The target was a bacterial DUF4304 domain-containing protein: MSDNIDQIKRELESLGYKTGLFNSQYGEVITFPYMVETGSHQGRRFLLGISMQGSEPYPEYPPHWIHISPAIDDGKGGAVEKYCDDKYREWSALSRPPGDIWDQLPVKDMQAYLCEHLRRFWNGI

The starting design was a 63-residue minibinder: GPPPTEAQIAEYDRIADEISAKMQQVIREFVAAGGDSERKAELRREYRALLNLAHPAYLELAQ

Backbone model:
Amino acid sequence: MSDNIDQIKRELESLGYKTGLFNSQYGEVITFPYMVETGSHQGRRFLLGISMQGSEPYPEYPPHWIHISPAIDDGKGGAVEKYCDDKYREWSALSRPPGDIWDQLPVKDMQAYLCEHLRRFWNGI
Amino acid sequence: GPPPTEAQIAEYDRIADEISAKMQQVIREFVAAGGDSERKAELRREYRALLNLAHPAYLELAQ
Repeated sequence: MSDNIDQIKRELESLGYKTGLFNSQYGEVITFPYMVETGSHQGRRFLLGISMQGSEPYPEYPPHWIHISPAIDDGKGGAVEKYCDDKYREWSALSRPPGDIWDQLPVKDMQAYLCEHLRRFWNGI
Repeated sequence: GPPPTEAQIAEYDRIADEISAKMQQVIREFVAAGGDSERKAELRREYRALLNLAHPAYLELAQ
């Protein structure tokens, strides 16, 4: 487990999430149960995953990939890759870092990532 | 657990919208503060307080 993933895991667990971890073609993916808060999937439960791009240090860089299980179709919003992990779970992987907003945040951690980025991400699905 | 009801979703949306608006205001003030480190420290504390209000709502909705 990389130092970046270990830090993200600790932050998610401090917020009350039960986390998991698996290796993928996108690197280490940290997973957590999530109820969607916005958009057309509001109220649905998924297993979410996040992973970093390459060796970018967290939290200077935010998580890059959003992983969603069971897999969904992105009706309009960008690159969607589908894959199956070694536990036969089907995932959609979406390249969706927060972009410029991350640099403006007073706090750069997973609590802000969930509140600012994930709510916006799901609202666009 | 069971999916949230329409009433639970509506209450969550109202609370989340109010908190989101306040957080966006804090972000704008934080950017505008520039090199004023004391003001920025104050805004970080305010922002964290707003995040803490939002986080319990997520967990309650998930129940």

The binder laid two helices across a site that included the target's M35, E37, Q42 and R45, its Q104 to D109 stretch, and a helical face running from Q111 to R120. All structures and effects on binding were computed, and none was measured. Each mutant was built on the best design so far, called the parent, and compared with it.

The first mutant swapped D to N at position 13, in helix 1, and A to H at position 54, in helix 2. D13 had hydrogen-bonded to target Q42, while A54 only grazed target C115. The modelled interface improved, and this mutant became the parent. N13 hydrogen-bonded to the target's E37 backbone and R119, H54 packed against C115, and binder D17 gained a salt bridge to R119. Removing a negative charge near E37 and filling space beside C115 could both have helped.

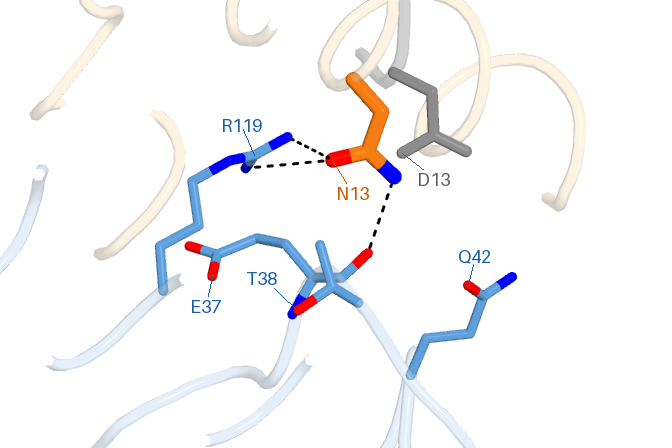
D to N at position 13 near target E37, Q42 and R119, with the old side chain gray, the new one orange and target residues blue. These views use one predicted model apiece and draw its polar contacts as dashes; the description keeps to bonds found in a majority of the models.

Next came I to K at position 9 and E to P at position 18, both in helix 1. I9 had brushed target E37, Q42 and G43, and E18 had no lasting contact. The pair was predicted to be neutral and was not kept. K9 packed on target Q42 and hydrogen-bonded to its backbone, while P18 stayed off the interface. Binder Y12 gained hydrogen bonds to target E37 and R119 as N13 lost its own, perhaps an even trade.

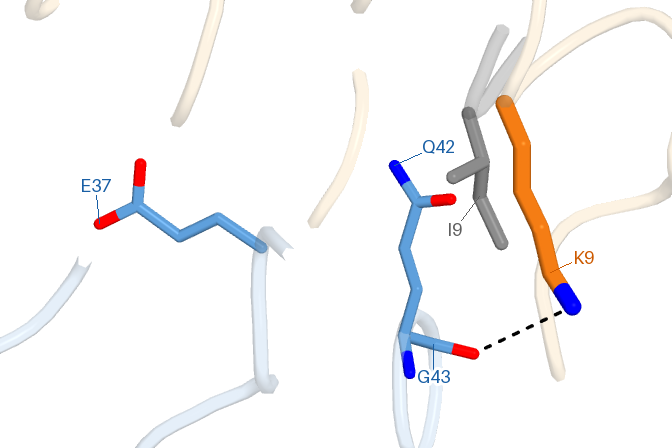
I to K at position 9, beside target E37, Q42 and G43.

In helix 2, L to F at position 51 was paired with A to G at position 62. L51 had nestled among target V107, Q111, A112 and C115, while A62 touched target M35 and made a backbone hydrogen bond to R45. Predicted binding was far weaker. F51 packed only on Q111 and C115, and G62 hardly reached R45. The ring probably fitted leucine's niche poorly, and glycine may have loosened the helix end.

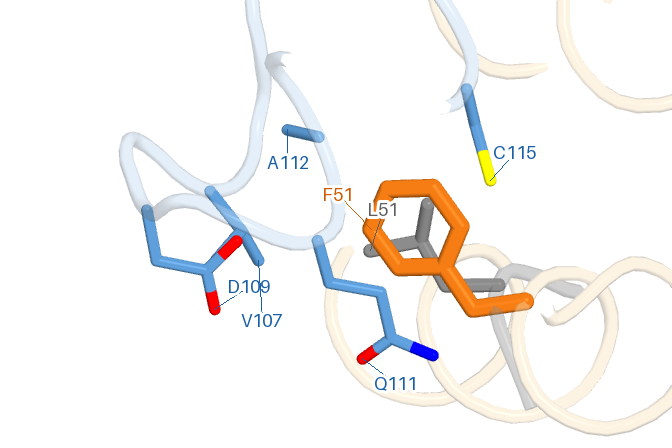
L to F at position 51, among target V107, Q111, A112 and C115.

Another mutant changed Y to I at position 12 and F to V at position 30. These helix 1 rings had rested on target E37 and on target L105 and P106, respectively. The modelled interface deteriorated. I12 made no steady contact and V30 reached only P106, suggesting that the smaller side chains fell short of the surface.

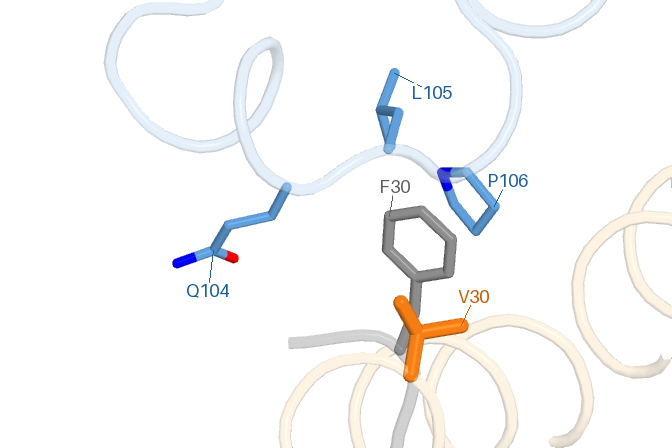
F to V at position 30, near target Q104, L105 and P106.

L to M at position 43 came with Y to E at position 47, both in helix 2. L43 had skimmed target P106, whereas Y47 packed on target P106, V107 and E116 and hydrogen-bonded to E116. This mutant was expected to be a much weaker binder. Neither new residue held a contact, the pose shifted, and binder L51 lost target V107. Replacing a well-packed ring with an acid near the acidic E116 was the likelier cause.

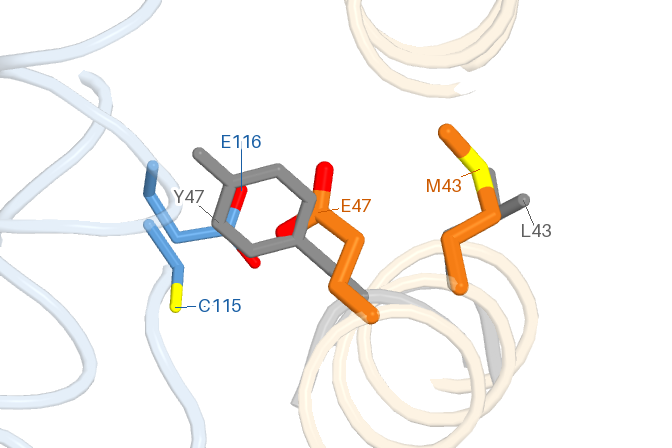
Y to E at position 47 and L to M at position 43, with target C115 and E116 and the old binder laid onto the new pose.

The following swaps were Y to R at position 12 and L to H at position 51, replacing the ring on target E37 and the leucine between target V107 and C115. The combination was predicted to be strongly deleterious. R12 found no stable partner despite its positive charge. H51 kept Q111 and A112 but lost V107 and C115, and binder R48 lost its bonds to target D109 and Q111. A polar ring seemed ill suited to this largely nonpolar niche.

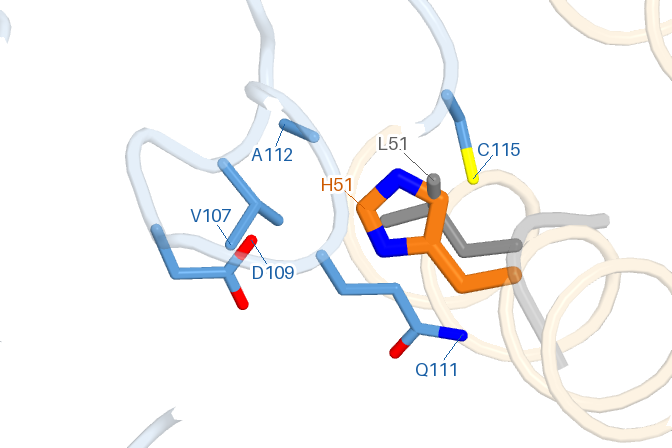
L to H at position 51, with target V107, D109, Q111, A112 and C115.

A to M at position 16, in helix 1, accompanied E to R at position 60, in helix 2. A16 had lain at the edge of target R119, and E60 had no regular partner. Predicted binding was essentially unchanged, so the parent stayed. M16 packed on R119, binder S20 gained a hydrogen bond to target R120, and R60 remained free. The added contacts brought no evident benefit.

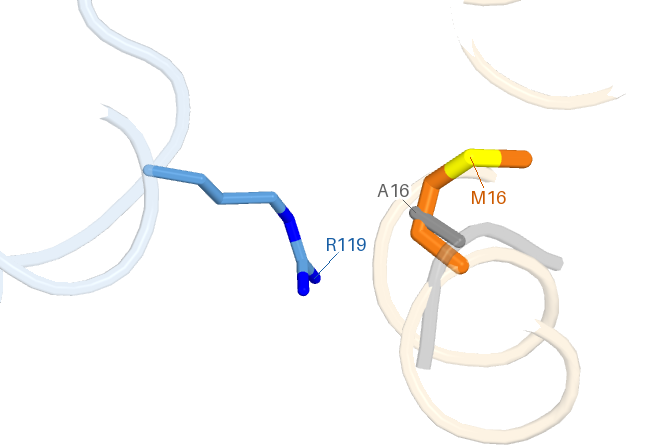
A to M at position 16, beside target R119.

Then came V to D at position 31, in helix 1, and Q to F at position 63, the C-terminus. V31 had packed on target Q104, and Q63 lightly touched target R45. The modelled interface held level, and neither swap was retained. D31 lost Q104, and F63 only brushed target M35 and R45. Gains elsewhere, including binder P56 on target Q111 and L114, may have offset losses such as binder N52's hydrogen bond to Q111.

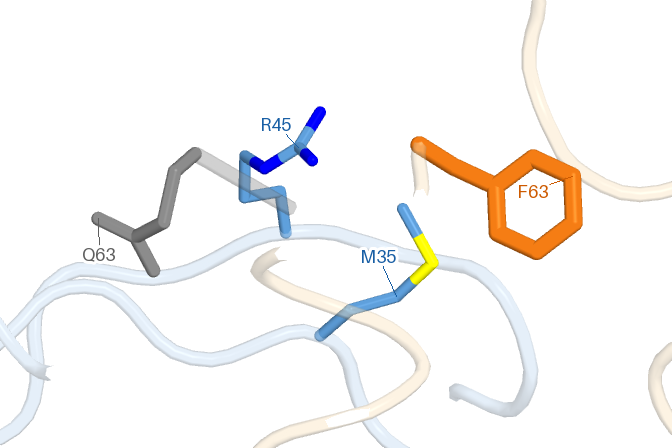
Q to F at position 63, near target M35 and R45, with the old binder laid onto the new pose.

N to R at position 13 was combined with F to H at position 30. N13 had linked the target's E37 backbone and R119, while F30 covered target L105 and P106. Predicted binding was weaker. R13 lay against target E37 and T38 and hydrogen-bonded to Q42, and H30 kept only P106. Both the loss of asparagine's bonds and the reduced nonpolar cover could have contributed.

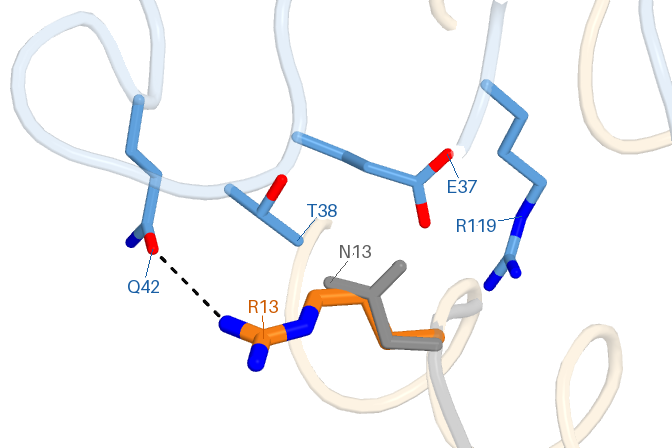
N to R at position 13, among target E37, T38, Q42 and R119.

A further mutant carried D to Y at position 17, in helix 1, and R to K at position 44, in helix 2. D17 had formed the salt bridge to target R119, and R44 both packed on target P106 and hydrogen-bonded to its backbone. The swaps were predicted to be deleterious. The binder's new tyrosine had no steady contact, and K44 kept the packing without the bond. Lysine preserved the charge but apparently not arginine's reach or geometry.

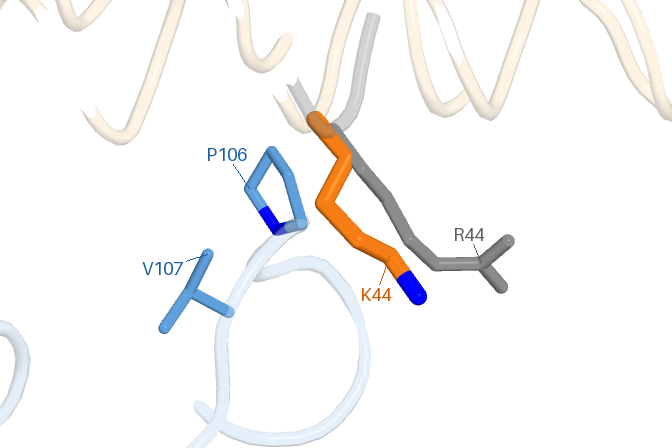
R to K at position 44, beside target P106 and V107.

F to I at position 30 was tested with E to F at position 60. F30 had spanned target L105 and P106, while E60 lay outside the interface. The result was expected to be a weaker binder. I30 touched only P106, F60 engaged nothing, and binder I27, V31 and R44 lost packing on the same target stretch. With position 60 out of contact, the missing ring at 30 was the more plausible cause.

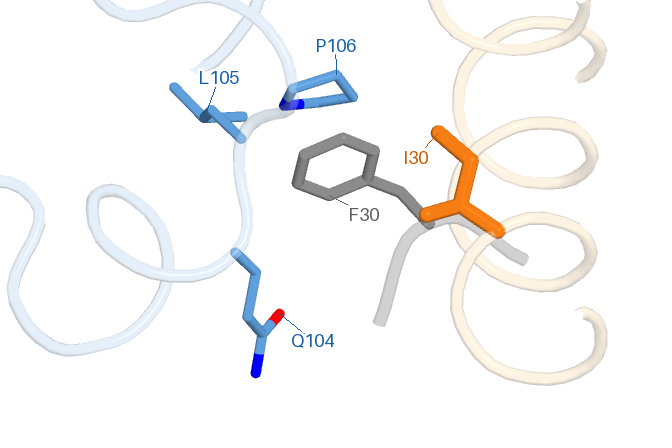
F to I at position 30, near target Q104, L105 and P106.

The adjacent swaps A to D at position 16 and D to L at position 17 replaced a glancing contact and a salt bridge, both with target R119. The modelled interface deteriorated. D16 took over the bridge and L17 had no partner, while binder N13 exchanged its bonds to target E37 and R119 for one to Q42. The acid's placement seemed to matter, beyond simply reaching R119.

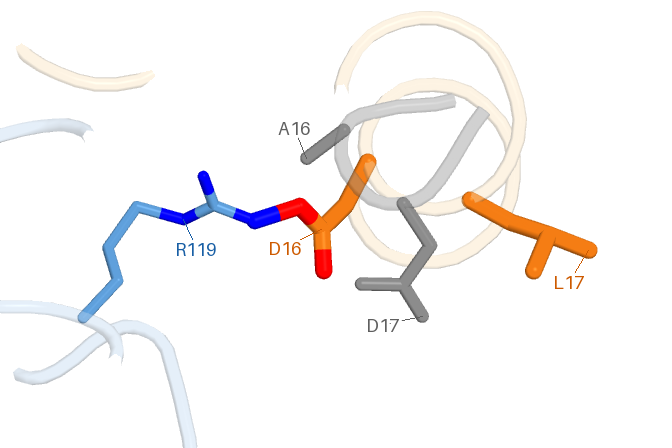
A to D at position 16 and D to L at position 17, beside target R119.

A to V at position 16 was joined by L to F at position 61, late in helix 2. A16 had just reached target R119, and L61 had no consistent contact. Predicted binding was stronger, making this mutant the new parent. V16 still only grazed R119, but F61 packed on target M35 and E37. Binder Y12 and S20 also gained hydrogen bonds to target E37 and R120, respectively. The ring's extra packing offered the clearest explanation, although it was never tested alone.

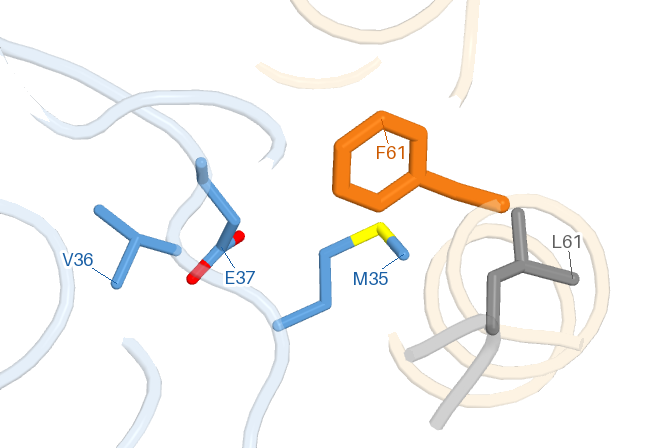
L to F at position 61, near target M35, V36 and E37, with the old binder laid onto the new pose.

On this parent, I to P at position 9 was paired with F to Y at position 30. I9 had packed on target Q42, and F30 on target L105 and P106. The pair was predicted to be deleterious. Y30 preserved that packing, but P9 scarcely met Q42, and binder P4 lost target M35 and G43. Proline may have disturbed the start of helix 1, though a cost from tyrosine's hydroxyl could not be excluded.

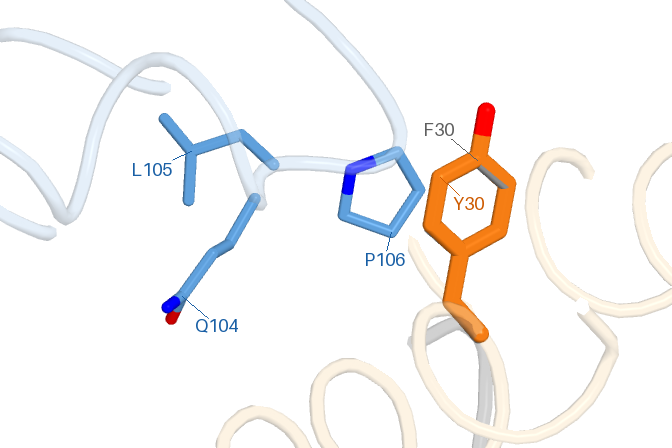
F to Y at position 30, near target Q104, L105 and P106.

Y to F at position 12 came with N to D at position 52, in helix 2. Y12 had packed on and hydrogen-bonded to target E37, and N52 had hydrogen-bonded to target Q111. Predicted binding was much weaker. F12 kept only the packing, D52 barely met Q111, and binder S20 lost target R120. The missing hydrogen bonds and a new negative charge plausibly hurt, but the contacts did not fully explain so large a drop.

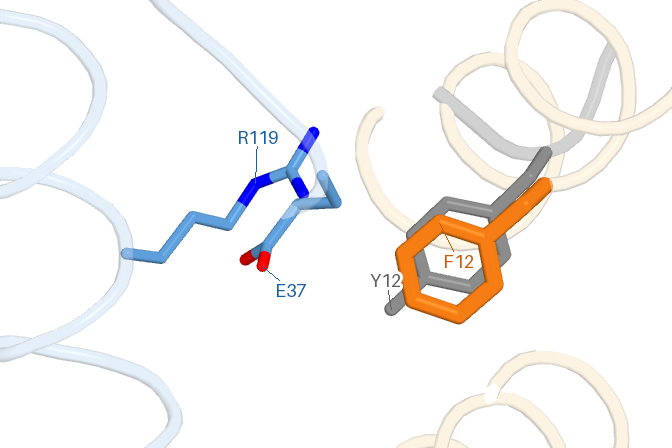
Y to F at position 12, beside target E37 and R119.

Y to R at position 58, in helix 2, was combined with Q to R at position 63. Y58 had packed on target Y17, Y34 and E37 and hydrogen-bonded to the M35 backbone, while Q63 made a backbone hydrogen bond to target R45. The modelled interface deteriorated. R58 formed a salt bridge with E37 and touched target L114, but gave up the aromatic packing and the bond to M35. R63 only skimmed R45, perhaps through charge repulsion. The new bridge apparently could not repay these losses.

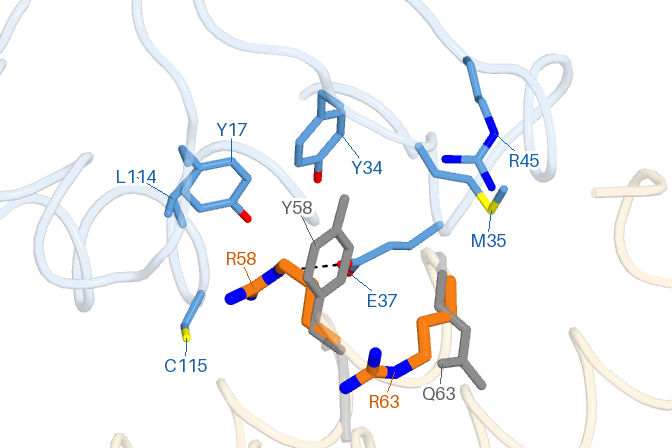
Y to R at position 58 and Q to R at position 63, with target Y17, Y34, M35, E37 and R45.

The best design carried N13, V16, H54 and F61. It had a confidently modelled interface and was expected to be a much stronger binder than the start: GPPPTEAQIAEYNRIVDEISAKMQQVIREFVAAGGDSERKAELRREYRALLNLHHPAYLEFAQ

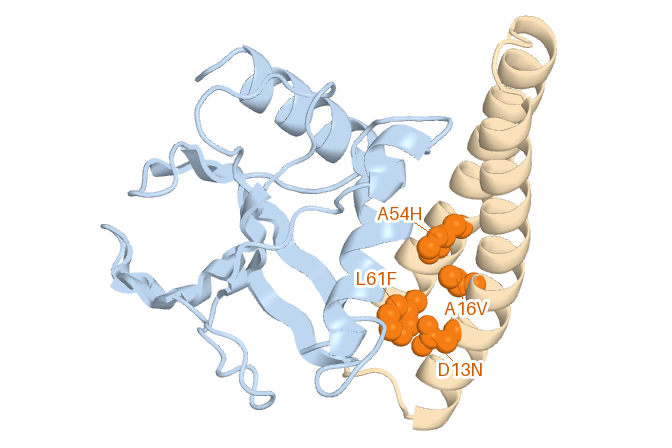
The final complex, with the target pale blue, the binder pale orange and the side chains that differ from the start as orange spheres.

Although every swap was judged in a pair, the predictions favored a recognizable pattern. The binder's F30, Y47 and L51 supplied nonpolar packing from target L105 to C115, with H54 alongside. Y12, Y58 and F61 placed rings around target E37, the tyrosines adding hydrogen bonds. Polar support came from the binder's N13 and D17 at target R119, R44 at the P106 backbone, R48 at D109 and N52 at Q111.

The predictions disfavored smaller or more polar residues at binder position 30, rings at 51, charged replacements for the interface tyrosines, and removing the acid from 17. Positions 18, 31 and 60 appeared more tolerant. Overall, they favored keeping the closely fitted side chains and adding packing where the binder had fallen short, beside target C115 and M35.